# Designing an antibody against an HPr family phosphocarrier protein

The target is an HPr family phosphocarrier protein from a Lachnospiraceae bacterium.

Target sequence: MTDIPVLLNDKDQIEKFVQINSSLECQVDVSDGRISINGKSIIGLLSLSLFDPLHVSLIGENINVSKVVSAYKKYNLIA

Starting antibody Fv, with heavy and light chains each numbered sequentially: VH: EVQLLESGGGLVQPGGSLRLSCAASGLTISKETMTWVRQAPGKGLEWVSGINSRRGNTYYADSVKGRFTISRDNSKNTLYLQMNSLRAEDTAVYYCAKLDVTLPVYAYWGQGTLVTVSS VL: DIQMTQSPSSLSASVGDRVTITCRSSQGILFFLAWYQQKPEKAPQSLIYATSNRASGVPSRFSGSGSGTDFTLTISNLQPEDFATYYCQQLFDETDTFGGGTKVEIK

In silico complex, binder last:
């Protein structure tokens, strides 16, 4: 069960976030607490309240969550 | 224009210590992810250490863990590498470099400073 | 640490040749692969970022490709200034490991 807190303050962070997620084999769900969207969709992300931290869920089998967290952390996406 | 200038290299005996400096201009060290990379004579590039821009978390290659410490002095806009318990295999040219996180790639490199560990 | 295995370690080629250098990671790094060119007694210079994007000022004869664990740098129409050593680097996690390098020599 994953709940990775992410904060996307600008366009570059949003693009990097989508770029990372789109490279993952697993499903990526992103919620602002109100709705959930596909974390691989930049248009979907723009429908969220980006002012506050988002909640990322990685859904699938054999997911290396710690590696995904490391990538998010390296690129300053962790809230 | 970004410039990085390494200093502090020299000849040191095994078991000794040195501190390398990387003075930066055209960027603010505290806002950047900064790294040290070394290259032994006639050999390839080896990543040594990094310090992350956000929280200043530090990371090390296994070959130097416990012996080297990366740090920065924001008031002097300078990156440091404290090298302790030096070994012959630490002999190398040491570069500082800046990671451009938006690309990503090491976009700026210093000229390097030579460290020689020899009896 | 993620290990980067680069091959060949050296090659000889003539001006005008097409050369291919490969880089393999010990685990998936997505697209986070960069290439550098280094000439003797100089710092490395960025060449390719994010697998396939040329850095500013890099000629179009340099191209990168690959994904996941297997990556390739191709130099088409090799020029005299391209005789240098080339390195790949993974930038996926907090350890920014380099490949062992490929020396491209004139023959």
């Amino acid at each position: 069960m994953t709940d990775i807190p992410v904060l996307l303050n600008d366009k570059d962070q949003i693009e990097k976030f989508v770029q990372i997620n789109s490279s993952l084999e697993c499903q990526v769900d992103v919620s602002d607490g109100r709705i959930s969207i596909n974390g691989k969709s930049i248009i979907g992300l723009l429908s969220l309240s980006l002012f506050d931290p988002l909640h990322v869920s990685l859904i699938g089998e054999n997911i290396n969550v710690s590696k995904v967290v490391s990538a998010y952390k390296k690129y300053n996406l962790i809230a | 224009e970004v410039q990085l200038l390494e200093s502090g290299g020299g000849l040191v005996q095994p078991g000794g210590s040195l501190r390398l400096s990387c003075a930066a201009s055209g960027l603010t060290i505290s806002k950047e992810t900064m790294t040290w990379v070394r290259q032994a004579p006639g050999k390839g590039l080896e990543w040594v250490s990094g310090i992350n821009s956000r929280r200043g978390n530090t990371y090390y290659a296994d070959s130097v863990k416990g012996r080297f410490t990366i740090s920065r002095d924001n008031s002097k806009n300078t990156l440091y590498l404290q090298m302790n318990s030096l070994r012959a295999e630490d002999t190398a040219v040491y570069y500082c470099a800046k990671l451009d996180v938006t690309l990503p790639v090491y976009a700026y490199w210093g000229q390097g400073t030579l460290v020689t560990v020899s009896s | 640490d993620i290990q980067m295995t680069q091959s060949p370690s050296s090659l000889s080629a003539s001006v005008g040749d097409r050369v291919t250098i490969t880089c393999r990671s010990s685990q998936g790094i997505l697209f986070f692969l960069a290439w550098y060119q280094q000439k003797p007694e100089k710092a490395p210079q960025s060449l390719i970022y994010a697998t396939s994007n040329r850095a500013s000022g890099v000629p179009s004869r340099f191209s990168g490709s690959g994904s996941g664990t297997d990556f390739t740098l191709t130099i088409s129409n090799l020029q005299p200034e391209d005789f240098a050593t080339y390195y790949c680097q993974q930038l996926f996690d907090e350890t920014d490991t380099f490949g062992g390098g490929t020396k491209v020599e004139i023959k």

Nothing here is measured in an assay; all structures and effects on binding are computed predictions.

## The light-chain loops

Q: If light D93N were the only difference from the starting design, would predicted binding remain the same?

A: No, it would fall sharply. Light Asp93, in CDR-L3, makes a backbone hydrogen bond to target Lys74, whereas the asparagine variant cannot be placed reliably on the target. Asparagine offers the same backbone and a similar shape, so the missing negative charge is a plausible cause.

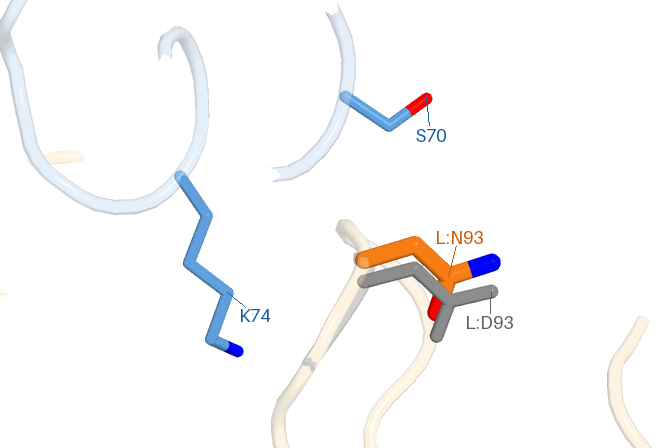
Light D93N near target Ser70 and Lys74, with the old side chain in gray, the new one in orange and target residues in blue. Here and below, any dashes link polar atoms that lie close in one sampled model; the text counts only contacts that most of the models share.

Q: In which direction does light R54L+E94S shift predicted affinity?

A: Downward, by a wide margin. Light Arg54 in CDR-L2 has no lasting contact with the target, while light Glu94 in CDR-L3 rests against target Ser70. With both replaced, no convincing complex emerges. Removing an acid from CDR-L3 may again be responsible, but the two mutations cannot be judged separately.

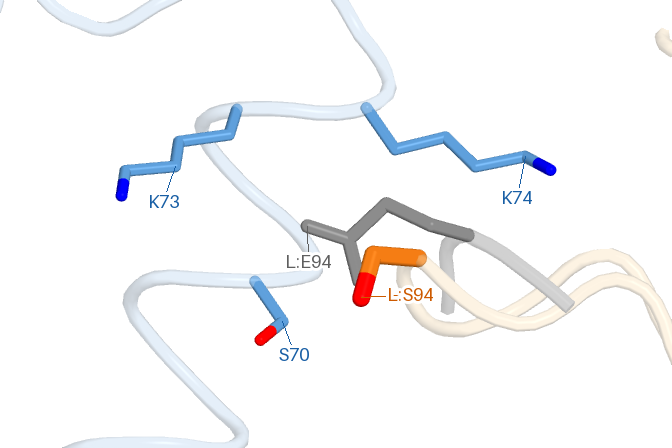
Light E94S beside target Ser70, Lys73 and Lys74.

Q: True or false: compared with the starting design, light D96G changes binding very little.

A: False; predicted binding deteriorates greatly, and the starting design remains the current lead. Light Asp96 in CDR-L3 forms a salt bridge with target Lys74. Glycine has no side chain to pair with that charge and may also loosen the loop, which could explain why the variant finds no dependable binding position.

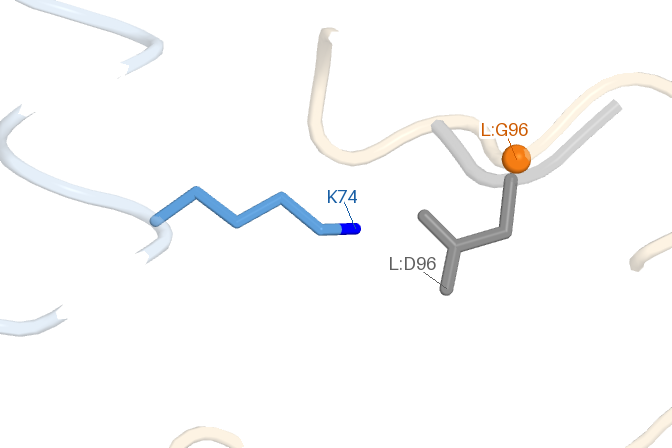
Light D96G and target Lys74, with the variant laid onto the earlier design's pose.

## CDR-H2 and CDR-L3

Q: Does the heavy R55N variant lose affinity for the target?

A: No, it is predicted to gain a great deal, and it becomes the current lead. Neither arginine nor asparagine at this CDR-H2 position holds a steady contact with the target. Elsewhere, light Phe31 begins to pack against target Ile20, a favorable pairing of nonpolar side chains. The contacts do not explain how the mutation brings about so large a gain.

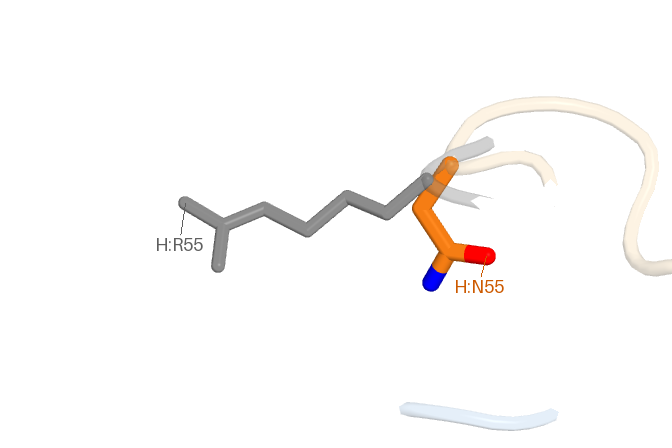
Heavy R55N, with no target residue close enough to be drawn.

Q: After light F92V, does the antibody bind more or less avidly?

A: More avidly, according to the prediction, and the mutation is carried forward. Light Phe92 in CDR-L3 lies against target Lys67 and Ala71; valine keeps only the Lys67 contact. However, light Phe32 now reaches target Ala71, heavy Asn52 hydrogen-bonds to the backbone of target Lys74, and heavy Val101 gains a backbone hydrogen bond to target Lys16. The smaller side chain may let the surrounding loops settle closer.

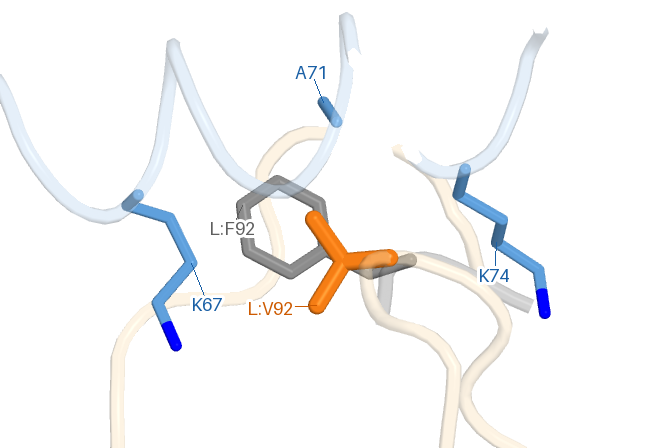
Light F92V among target Lys67, Ala71 and Lys74.

## The loops around target Tyr75 and Leu24

Q: If heavy L99W + light L91I were the only change to the current lead, would binding remain the same?

A: No, it is expected to decrease steeply, and the pair is dropped. Heavy Leu99 in CDR-H3 only grazes target Lys74. Light Leu91 in CDR-L3 packs against that lysine and makes a backbone hydrogen bond to target Tyr75. The variant has no well-defined docked position. Bulky tryptophan could crowd the lysine, or isoleucine, which branches next to the backbone, could distort CDR-L3.

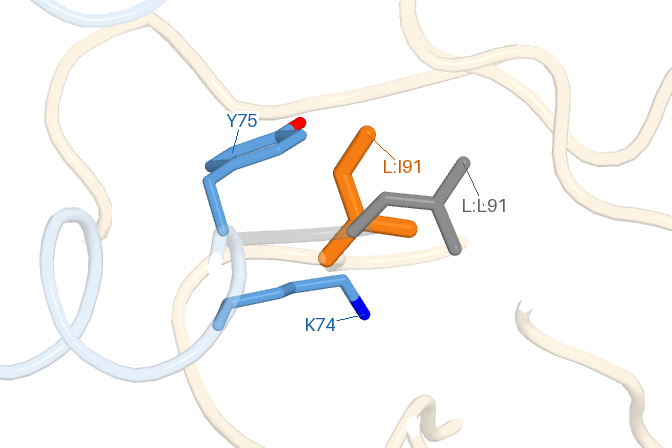
Light L91I next to target Lys74 and Tyr75.

Q: Which way does light F32M shift affinity?

A: Neither way; predicted affinity is about unchanged, and the current lead keeps phenylalanine. Light Phe32 in CDR-L1 contacts target Ile20, Ala71 and Tyr75. Methionine retains Ile20 and Tyr75, while light Leu30 loses its contact with target Leu24. A flexible hydrophobic side chain apparently covers this patch about as well as an aromatic ring.

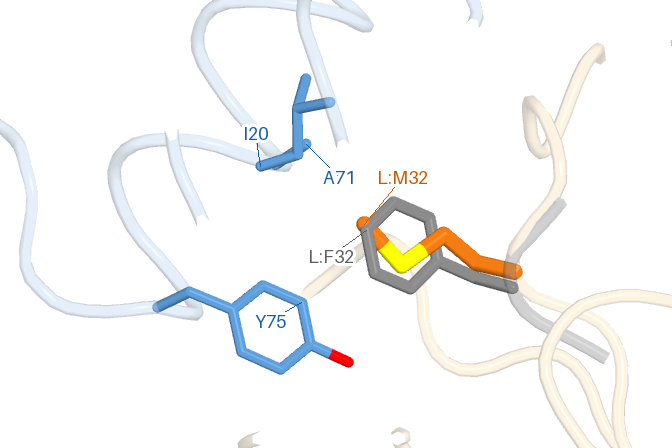
Light F32M with target Ile20, Ala71 and Tyr75.

Q: True or false: light L30Y+L91T makes little difference to binding.

A: False; modelled binding is much weaker, so neither mutation is kept. In the current lead, light Leu30 in CDR-L1 sits against target Leu24, and light Leu91 engages target Lys74 and Tyr75. The variant yields no trustworthy arrangement with the target. Both variants that replace light Leu91 fare badly, suggesting that its shape matters, but each carries a second mutation that could be responsible.

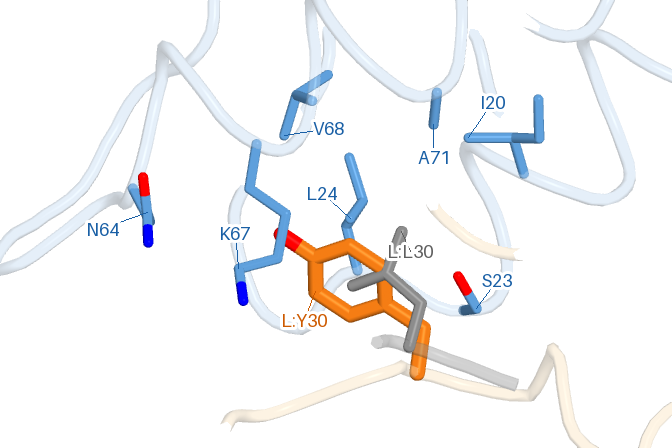
Light L30Y and nearby target residues, including Ile20, Ser23, Leu24 and Lys67.

Q: Does the heavy P104L variant lose affinity?

A: Yes, predicted affinity drops, and proline stays. Heavy Pro104 in CDR-H3 packs against target Tyr75. Leucine preserves that contact and adds one with target Lys16, but light Leu91 no longer packs against target Lys74. Proline restricts the backbone, and the loop shape it supports may be worth more than the added contact.

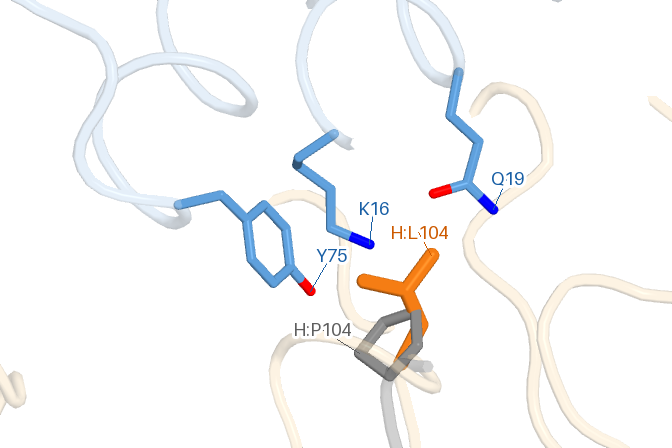
Heavy P104L near target Lys16, Gln19 and Tyr75.

## Target Asn76 and the lysine-rich helix

Q: After heavy S53N + light G28E, is the target bound more or less avidly?

A: More avidly, the prediction suggests, and both mutations join the current lead. At heavy position 53 in CDR-H2, asparagine hydrogen-bonds to target Asn76, as serine does. In CDR-L1, light Gly28 scarcely reaches target Lys67, whereas glutamate packs against it. An acid beside a lysine is chemically sensible, but either mutation, or both, could supply the gain.

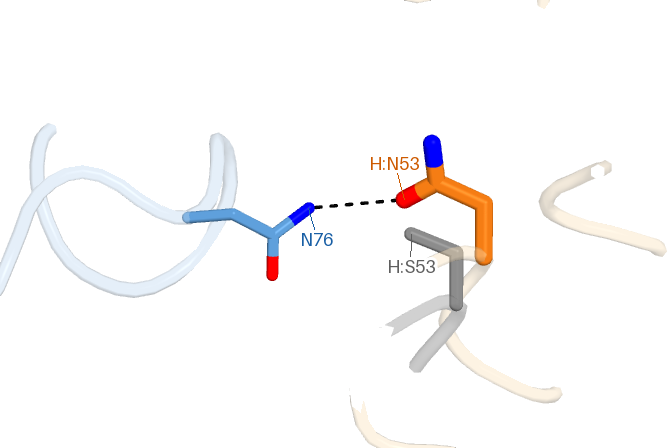
Heavy S53N beside target Asn76.

Q: If light E94R were the only difference from the current lead, would binding stay the same?

A: No, computed binding would be far weaker, so glutamate is retained. Light Glu94 now lies against target Lys74. Arginine makes only glancing contact there, and light Phe32 loses its packing with target Ala71. The mutation reverses a charge next to a lysine, making repulsion a likely explanation.

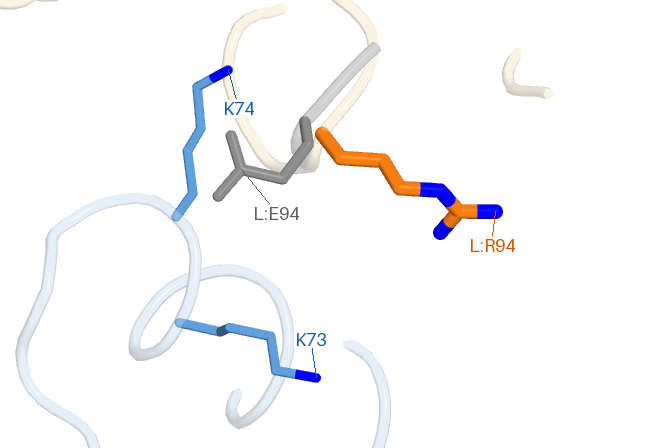
Light E94R with target Lys73 and Lys74.

Q: In which direction would you expect light D93Y to move affinity?

A: Downward; predicted affinity falls markedly, and the variant is set aside. Tyrosine keeps the backbone hydrogen bond to target Lys74 and adds packing against target Lys67 and Ser70. Target Lys67 gains a salt bridge with light Glu28 and a contact with light Leu30, but loses its hydrogen bond with light Gln27. Light Phe32 reaches target Lys16, while light Phe31 leaves target Gln19 and Ile20. The new contacts apparently cannot offset the lost charge and the rearranged CDR-L1 contacts.

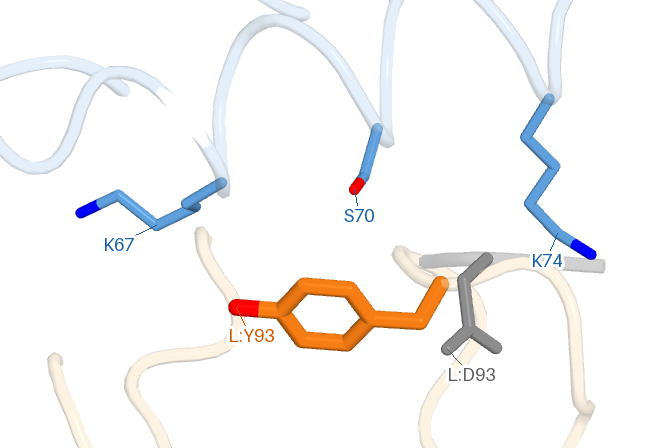
Light D93Y among target Lys67, Ser70 and Lys74.

## The loops around target Gln19 and Leu24

Q: True or false: heavy N55S + light L30F changes binding very little.

A: False; predicted binding worsens, and the current lead stands. Heavy position 55 only brushes target Asn76, whether it holds asparagine or serine. Light Leu30 now skims target Ser23, Leu24, Lys67 and Ala71, and phenylalanine packs more fully against Leu24 and Lys67. Meanwhile, heavy Leu103 loses its backbone hydrogen bond to target Gln19. The ring may nudge the antibody out of position, though its effect is not isolated.

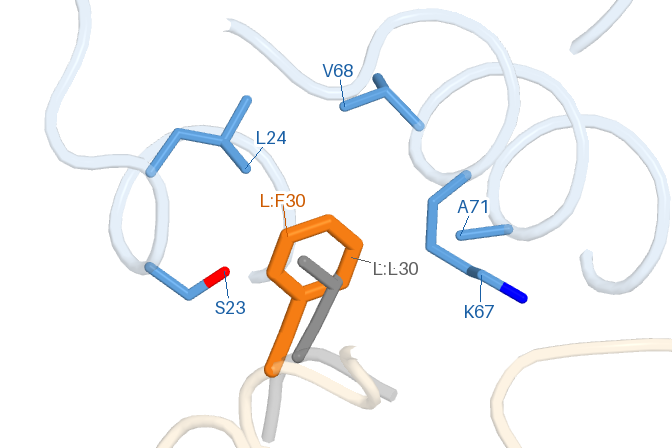
Light L30F with target Ser23, Leu24, Lys67, Val68 and Ala71.

Q: With heavy Asn53 and light Glu28 now in place, does heavy P104L cost affinity?

A: Yes, a loss is again predicted, and proline is kept. Leucine still contacts target Tyr75, and light Glu28 picks up target Asn64. However, the backbone hydrogen bond from heavy Leu103 to target Gln19 disappears, light Phe31 leaves target Ile20, and light Val92 leaves target Lys67. In both backgrounds, contacts are lost beyond the mutated residue, consistent with a structural role for proline.

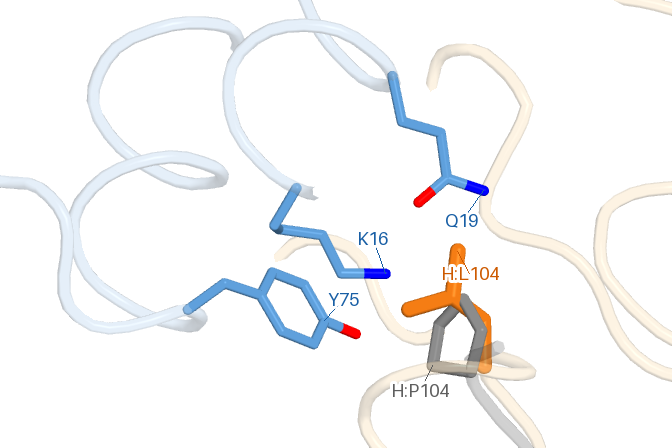
Heavy P104L alongside target Lys16, Gln19 and Tyr75.

## CDR-L3 and target Lys74

Q: After light D93G, does the antibody bind more or less avidly?

A: Much less avidly in the prediction, so aspartate stays. The backbone hydrogen bond to target Lys74 survives, light Phe32 gains target Gln19, and light Val92 gains target Ala71. Yet heavy Thr102 loses a backbone hydrogen bond to target Lys16, and light Phe31 loses target Gln19 and Ile20. Asparagine, tyrosine and glycine differ widely in size, but all lack aspartate's charge, which suggests that the charge matters even without a direct salt bridge.

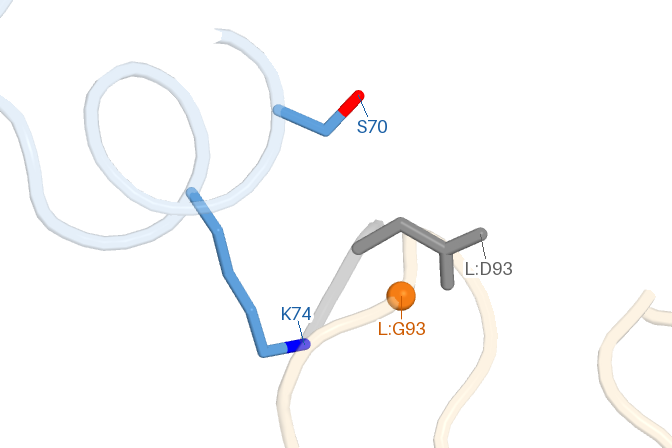
Light D93G near target Ser70 and Lys74.

Q: If light D96G were made in the current lead, would binding remain the same?

A: No, predicted binding would decline severely, as it does in the starting design, and the mutation is not kept. The salt bridge from light Asp96 to target Lys74 is removed, and the antibody's placement becomes uncertain. The gains made elsewhere do not seem to compensate.

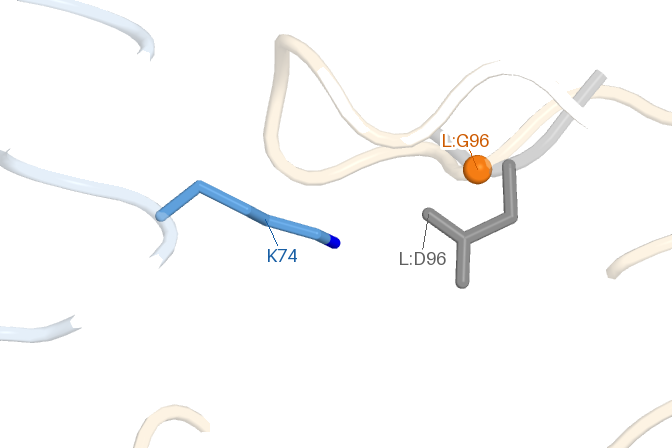
Light D96G next to target Lys74.

## The whole interface

The best design overall carries heavy S53N+R55N and light G28E+F92V. It is predicted to bind far better than the starting design, and its interface is modelled with confidence.

Final sequence: VH: EVQLLESGGGLVQPGGSLRLSCAASGLTISKETMTWVRQAPGKGLEWVSGINNRNGNTYYADSVKGRFTISRDNSKNTLYLQMNSLRAEDTAVYYCAKLDVTLPVYAYWGQGTLVTVSS VL: DIQMTQSPSSLSASVGDRVTITCRSSQEILFFLAWYQQKPEKAPQSLIYATSNRASGVPSRFSGSGSGTDFTLTISNLQPEDFATYYCQQLVDETDTFGGGTKVEIK

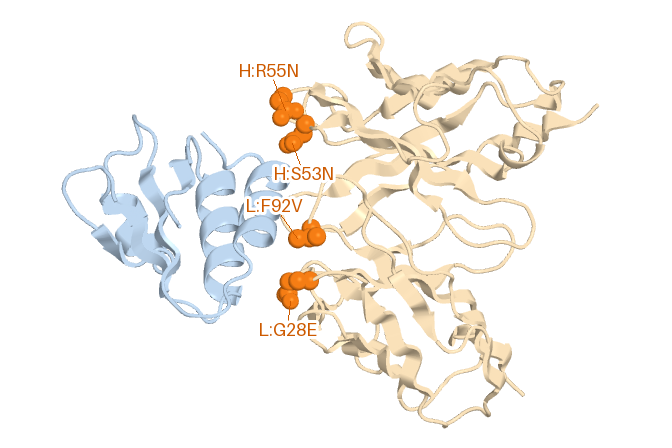
The whole final complex, with the target in pale blue, the antibody in pale orange and the side chains that differ from the start as orange spheres.

Above all, the predictions favor an acidic CDR-L3 around target Lys74. Light Asp96 supplies the salt bridge, light Glu94 packs against the lysine, and light Asp93 makes a backbone hydrogen bond to it.

They also favor hydrophobic cover for target Ile20 and Tyr75, provided by light Phe31 and Phe32 and heavy Val101 and Pro104, with light Leu91 adding a backbone hydrogen bond to Tyr75. Methionine serves about equally well at light position 32. Near target Lys67, compact valine is preferred to phenylalanine at light position 92.

Polar side chains complete the modelled site. Light Gln27 and Glu28 meet target Lys67, heavy Asn52 and Asn53 hydrogen-bond to target Asn76, and heavy Arg54 forms a salt bridge with target Asp10. Light Glu28 and heavy Asn53 are supported only as a pair. At heavy position 55, asparagine is strongly preferred to arginine despite making little contact.

The predictions argue against removing or reversing the CDR-L3 charges and against leucine at heavy position 104. Replacing light Leu91 or enlarging light Leu30 or heavy Leu99 also looks risky, though that evidence comes only from paired mutations. On this target, a larger side chain that adds contacts locally often comes with losses elsewhere in the modelled interface.